# Fitting a minibinder to a bacterial cupin

A site that mixes greasy side chains with histidines and charged loops poses an awkward chemical problem. A binder has to cover the nonpolar surface while finding partners for the polar groups it cuts off from water. Here that site belonged to a bacterial cupin type-2 domain-containing protein, and the binder was a 94-residue minibinder. Every structure and binding outcome below came from a prediction model, not from an experiment.

Target sequence: MQKSKVLKPNEINWEPHPQLANAKVAYLLSNRDEKVDVTCLLVHLPAGTQVEKHTHENSDDIVYVLKGKGKMWIDQVGDVPMVEGTFIRIPKGVLHQPRHIEEDLIAYDVFYPFLA

Starting binder: GLEEKIEEIFEQSKNFSEEVVDRKIRNRKKIIAEEDTEDKRQILEILEFFKENKDIDKRKEKFLSFFEEPRKKSPEKLAEKITLMGFQLGDYPV

Predicted structure:
Amino acid sequence: MQKSKVLKPNEINWEPHPQLANAKVAYLLSNRDEKVDVTCLLVHLPAGTQVEKHTHENSDDIVYVLKGKGKMWIDQVGDVPMVEGTFIRIPKGVLHQPRHIEEDLIAYDVFYPFLA
Amino acid sequence: GLEEKIEEIFEQSKNFSEEVVDRKIRNRKKIIAEEDTEDKRQILEILEFFKENKDIDKRKEKFLSFFEEPRKKSPEKLAEKITLMGFQLGDYPV
Repeated sequence: MQKSKVLKPNEINWEPHPQLANAKVAYLLSNRDEKVDVTCLLVHLPAGTQVEKHTHENSDDIVYVLKGKGKMWIDQVGDVPMVEGTFIRIPKGVLHQPRHIEEDLIAYDVFYPFLA
Repeated sequence: GLEEKIEEIFEQSKNFSEEVVDRKIRNRKKIIAEEDTEDKRQILEILEFFKENKDIDKRKEKFLSFFEEPRKKSPEKLAEKITLMGFQLGDYPV
């Protein structure tokens, strides 16, 4: 039986993003660390961060914007605003791109099935 | 280091199924139609090679060819190419 997990704000560990210079991620719940079927993380994209268009082949990408200002381009949808309170679900295989990051963006990000 | 990142990207991609390769080819063509660069065309060529060749050693040789020129130029140029390849053949949280 797996254990419940509680992270207080001062226990959240930010680490460098594996591919984006200056961006950071904080894993809250993951297969990497807990062997669970979901990845829940916080992502920090500094203002001006450039991200290539990409897909996640095996996971939905679920985004809830906590802070900042930018856009998410989504194939067949176009640019949608990313501001505090924005919720976005991007199905596996769908091309998308965070872009026009005008203010440091912090988002709660869930990958199901897990990405890491 | 940079070489570890290259290896990680290949490890994620080396066993791509035909369905995954086909989807990535379709998406790459959309990307090139909007913004055509030499690097983006090279990645398409690598994906088309994966479609025709399931031998992991041959896939690795073709994949690594993407990094031959940038290694000669600078660590900064190599890092730029690694990030581009990572988003196309790897899978990272963003």

In the starting model, the binder's helix 2 formed salt bridges with the target's K53, E57 and D75. Helix 5 laid F87 against the target's loops, and the binder's tail, D91 to V94, reached in among histidines and hydrophobic residues. Each design was made from, and compared with, the best one so far, called the parent. Swaps always refer to the binder.

## Helix 5 and the tail

L84→A + D91→E made predicted binding much weaker, and the model could not place the binder reliably. In the parent, L84 rested on the target's E52, while D91 hydrogen-bonded to the target's H56 and lay against its L115. Glutamate keeps the charge but carries it farther out, which may have spoiled the fit, though the shortened leucine could also have mattered.

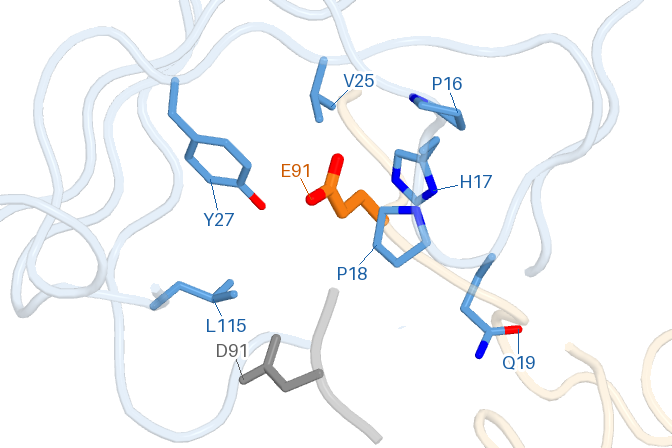
D91→E laid onto the parent's pose near the target's H17, Y27 and L115, with the old side chain gray, the new one orange and target residues blue. These views use one predicted model apiece and draw its polar contacts as dashes; the text goes by what most predictions agree on, which may be fewer bonds.

With F87→S + D91→L, the binder was far less likely to bind, by the model, and again had no dependable pose. F87 had nestled among the target's Q19, L20, V51, E52 and H54, a surface too broad for serine to cover. Leucine, meanwhile, cannot make aspartate's side-chain hydrogen bond. Either loss could have been costly.

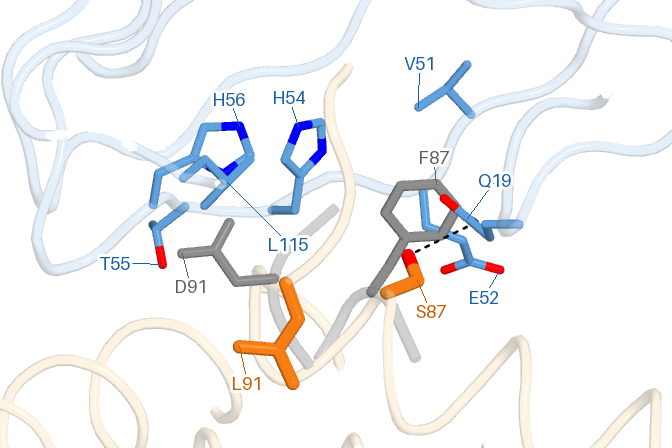
F87→S + D91→L beside the target's Q19, V51, H54 and H56.

E34→K + Y92→F weakened predicted binding sharply. E34 had formed a salt bridge with the target's K53, and the like-charged lysine found no lasting partner. F92 still lay on the target's P18 and Q19 but lacked the hydroxyl to hydrogen-bond with Q19. The binder's F87 also slipped off Q19, so the effects were spread across the site.

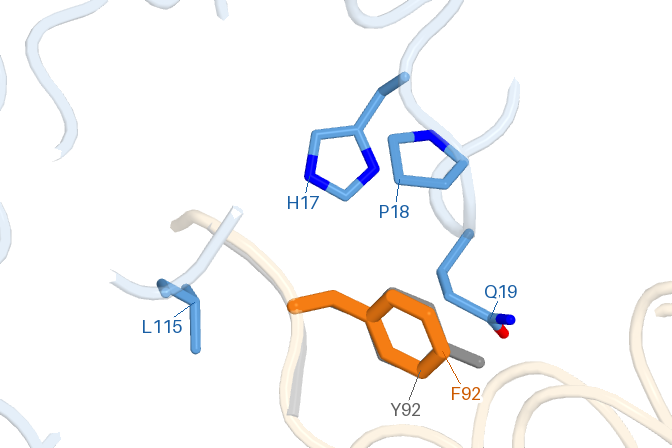
Y92→F next to the target's H17, P18 and Q19.

Predicted binding was weaker for E34→M + P93→Y. Methionine traded the salt bridge for packing on the target's K53 and W73. Y93 kept proline's backbone hydrogen bond to the target's H17 and its contacts with L41, F111 and L115, while reaching additional residues and hydrogen-bonding to the target's Y27. That wider footprint brought no net gain, perhaps because helix 2 lost some of its hold.

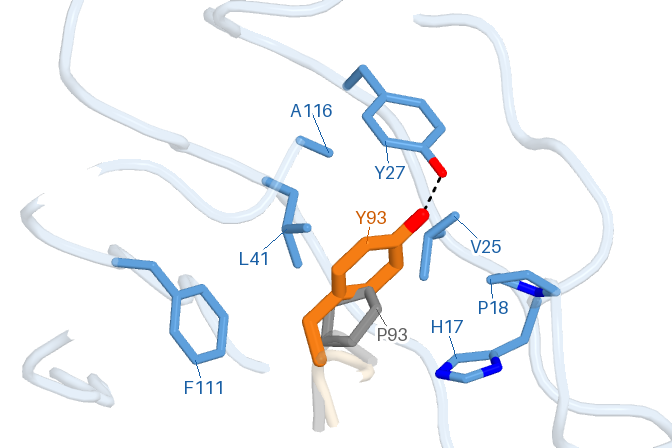
P93→Y among the target's H17, Y27, L41 and F111.

I9→N + F87→V left the binder less likely to bind, by the model. N9 turned a glancing contact with the target's Q19 into a hydrogen bond, but V87 reached only H54 of the patch that phenylalanine had covered. Like the serine design, this suggested that position 87 needed a broad side chain.

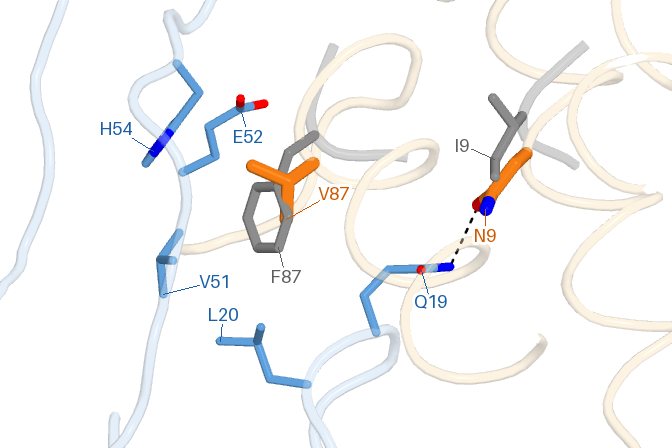
I9→N + F87→V near the target's Q19, L20 and H54.

For D91→L + V94→I, predicted binding was far weaker, with no trustworthy pose. V94 had tucked against the target's L20 and L45 while its backbone hydrogen-bonded to H54 and H56. The slightly larger isoleucine might have crowded that spot, but D91→L had already appeared in a much weaker design, so isoleucine's own effect remained unclear.

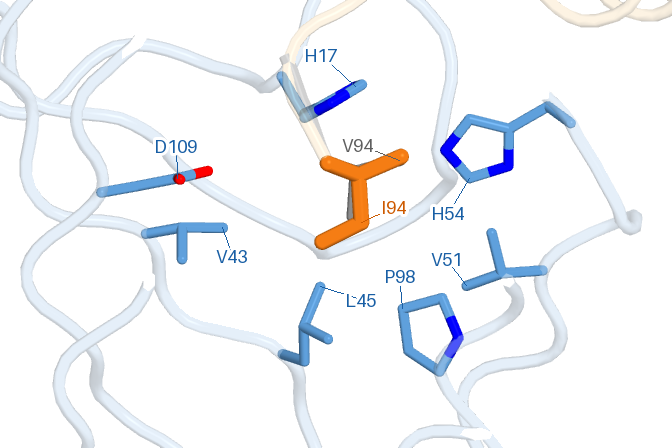
V94→I near the target's V43, L45, V51 and H54.

## Outside the contact surface

R26→K + E80→Q left predicted binding essentially unchanged, and the parent was kept. Neither position, on helices 2 and 5 respectively, held a lasting contact with the target before or after. Mild swaps outside the interface would be expected to matter little.

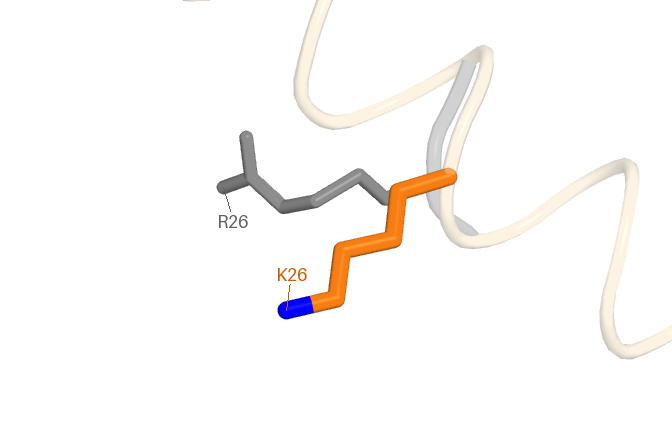
R26→K, with no target residue close enough to be drawn.

## The tail among the histidines

D91→T + V94→T gave weaker predicted binding. T91 preserved the hydrogen bond to the target's H56 and the contact with L115, though it no longer packed on H56. T94 resembles valine in shape and hydrogen-bonded to the target's H54, but it lost the packing on L20 and L45. A hydroxyl may have been a poor trade for a methyl in that greasy spot.

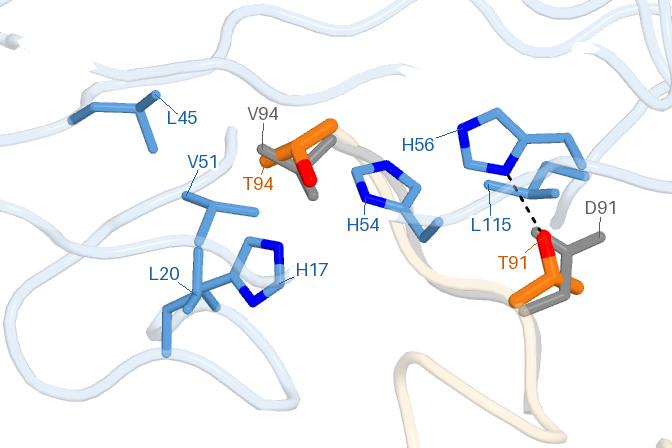
D91→T + V94→T with the target's L20, L45, H54 and H56.

The model rated K5→E + P93→A less likely to bind. Position 5 only grazed the target with either side chain. A93 retained the backbone bond to the target's H17 and the packing on L41 and F111, but fell short of L115. Alanine also lacks the ring that restrains proline's backbone, so the tail may have become looser.

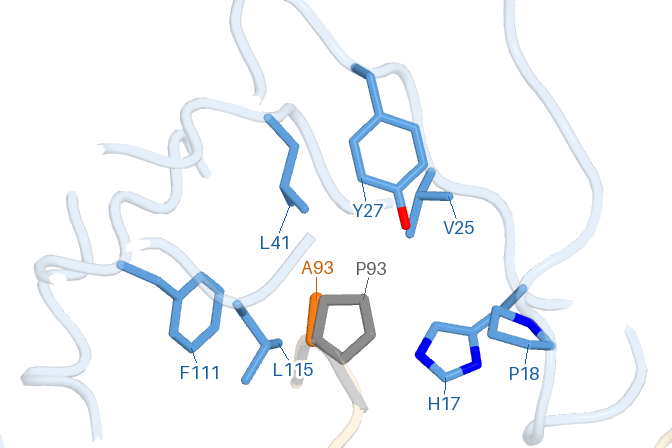
P93→A facing the target's H17, L41, F111 and L115.

After N27→F + Y92→L, predicted binding was much weaker and the binder's position was uncertain. The binder's N27 had touched the target's L95, and Y92 had covered its P18 and Q19. Leucine offers neither a flat ring nor a hydroxyl, while phenylalanine needs more room than asparagine. Without a reliable pose, these remained only possible causes.

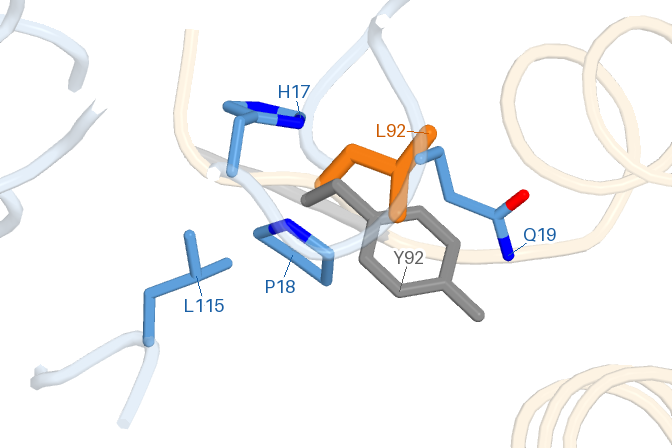
Y92→L alongside the target's H17, P18 and Q19.

R23→K + P93→H was also far less likely to bind, by the model, which settled on no convincing pose. R23 had formed a salt bridge with the target's E57 and touched its G93. Lysine keeps that charge but has a narrower hydrogen-bonding tip. Histidine replaced the binder's compact, nonpolar proline with a polar ring, plausibly a poor match for the target's L41 and F111.

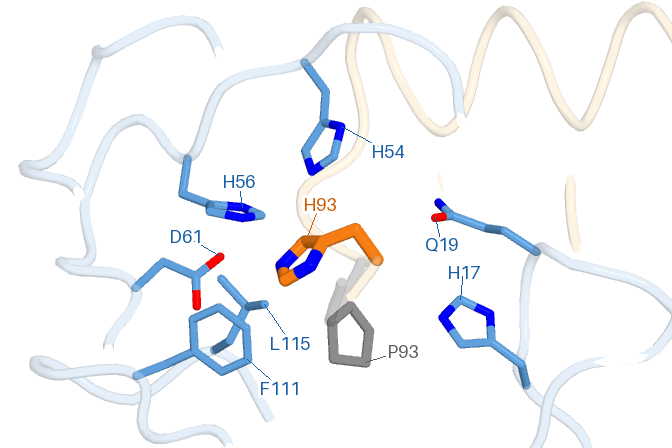
P93→H near the target's H17, H54, H56 and F111.

E34→G + P93→V produced weaker predicted binding. Glycine gave up the salt bridge to the target's K53 and tends to destabilize helices. V93 reproduced proline's contacts, but neighboring V94 lost its packing on the target's L45 and its backbone bond to H54. Proline may therefore have helped by shaping the tail, although its role could not be separated from that of E34.

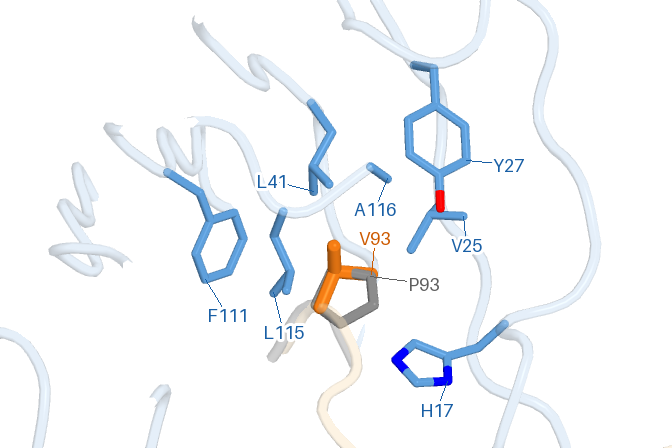
P93→V against the target's H17, L41, F111 and L115.

## Around the target's E52

K40→R + F87→Y made predicted binding stronger, and this design became the parent. On helix 3, K40 had only brushed the target's E52, whereas R40 formed a salt bridge with it, as did the binder's R28. Y87 covered the same patch as phenylalanine. Some contacts disappeared, including the bridge from the binder's K24 to the target's E57. Arginine's reach was a plausible source of the gain, but the two swaps were not tested apart.

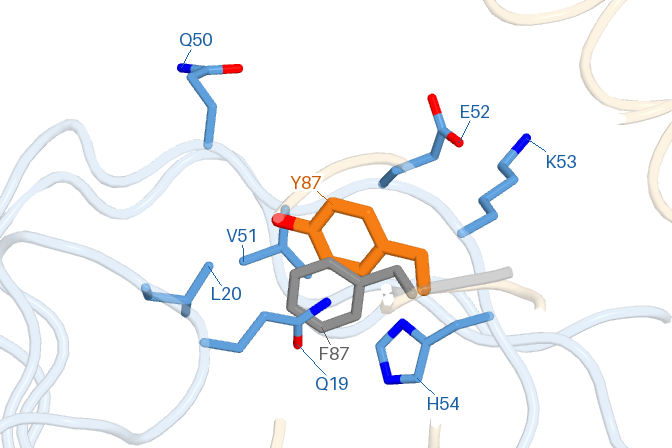
F87→Y among the target's Q19, L20, V51, E52 and H54.

Adding R28→T + A79→S made the binder more likely to bind, by the model, and both swaps were carried forward. T28 gave up the recently formed salt bridge to the target's E52, and position 79 had no persistent target contact in either form. The binder's P93 picked up packing on the target's L115, while K5 lost a hydrogen bond to the backbone of the target's P18. These contacts did not explain the gain.

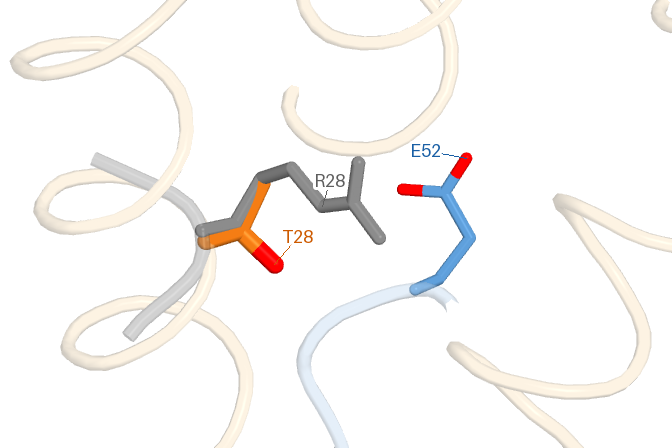
R28→T near the target's E52.

## Along the target's P18 and Q19

Predicted binding became much weaker with K5→F + Y92→K. F5 remained at the fringe of the interface. K92 still lay on the target's P18 and Q19, although the binder's P93 lost its packing on H17. In this parent Y92 no longer hydrogen-bonded to Q19, so that bond could not account for the difference. A flexible, charged chain may have supported the tail less well than tyrosine.

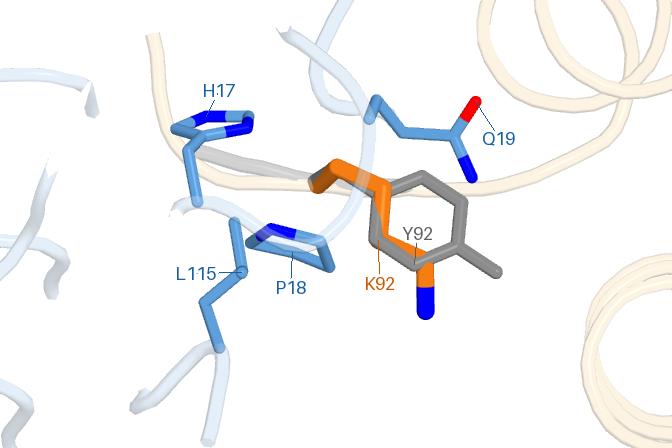
Y92→K beside the target's H17, P18 and Q19.

I9→H + D91→N was far less likely to bind, by the model. H9 gained a hydrogen bond to the target's Q19, but N91 lost hold of H56 and only skimmed L115. Asparagine is almost aspartate's shape without its charge, while the earlier glutamate had the charge with extra length. Together with the leucine and threonine designs, this suggested that a short acid suited the position best.

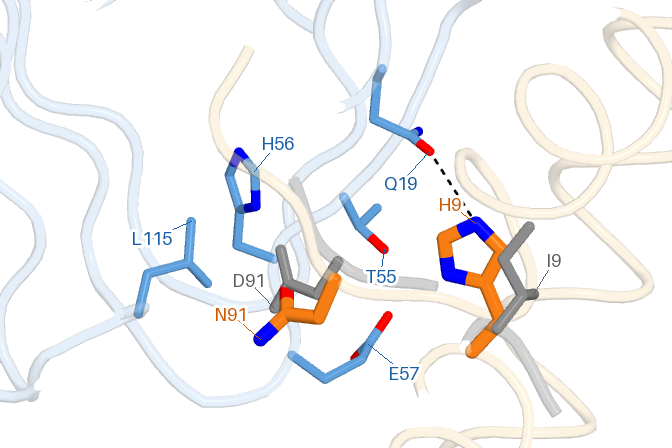
I9→H + D91→N near the target's Q19, H56 and L115.

## Helix 5 against the target's loops

Y87→F + Q88→Y gave stronger predicted binding, and both swaps were kept. The restored phenylalanine touched the same target residues as tyrosine had. Q88 had hydrogen-bonded to the backbone of the target's K53, whereas Y88 both packed on E52 and hydrogen-bonded to it. A tyrosine ring can cover glutamate's carbon chain while its hydroxyl supplies a polar partner, which may explain the gain, though the change at 87 could have contributed.

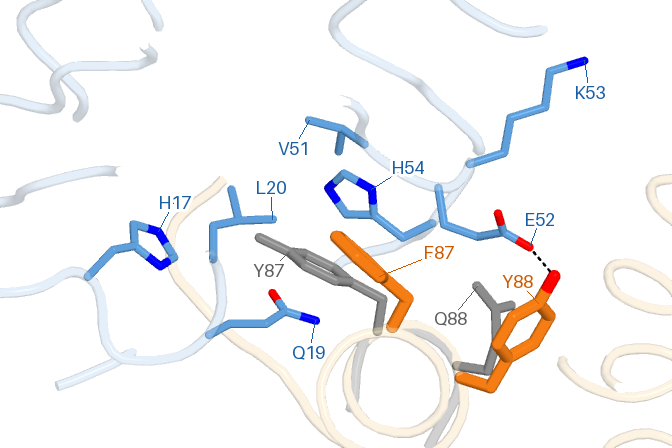
Y87→F + Q88→Y with the target's Q19, L20, E52 and K53.

## What the target wants

That design was the best overall, with a confidently modelled interface and predicted binding far stronger than the starting binder's. Its net changes were R28→T, K40→R, A79→S and Q88→Y.

Final binder: GLEEKIEEIFEQSKNFSEEVVDRKIRNTKKIIAEEDTEDRRQILEILEFFKENKDIDKRKEKFLSFFEEPRKKSPEKLSEKITLMGFYLGDYPV

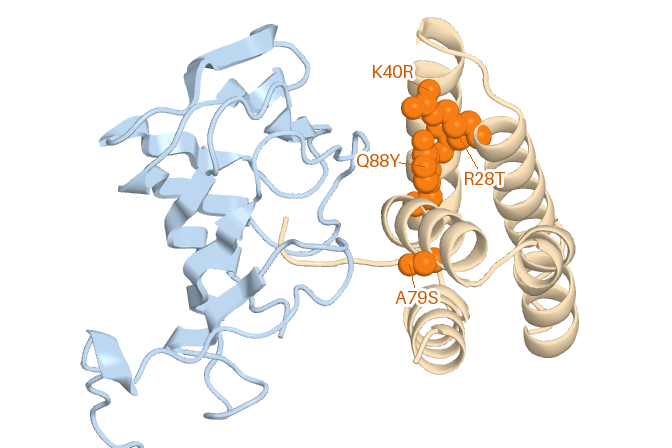
The whole final complex, with the target pale blue, the binder pale orange and side chains that differ from the start as orange spheres.

Because swaps came in pairs, the preferences of single positions are inferences. The predictions favor keeping the binder's tail intact: a short acid at 91 for the target's H56, tyrosine at 92 over P18 and Q19, proline at 93 against L41, F111 and L115, and a small hydrophobe at 94 by L20, its backbone bonded to H54 and H56.

On the helices, they favor an aromatic ring at 87, with arginine at 40 and tyrosine at 88 engaging the target's E52. They also favor complementary charges along helix 2, where the binder's R23, K30 and E34 met the target's E57, D75 and K53.

The modelled results argue against shrinking 87, removing or reversing the charge at 34, and replacing tail residues, even with close chemical relatives. Extra hydrogen bonds from positions 9, 93 or 94 were not enough to make up for what those designs lost.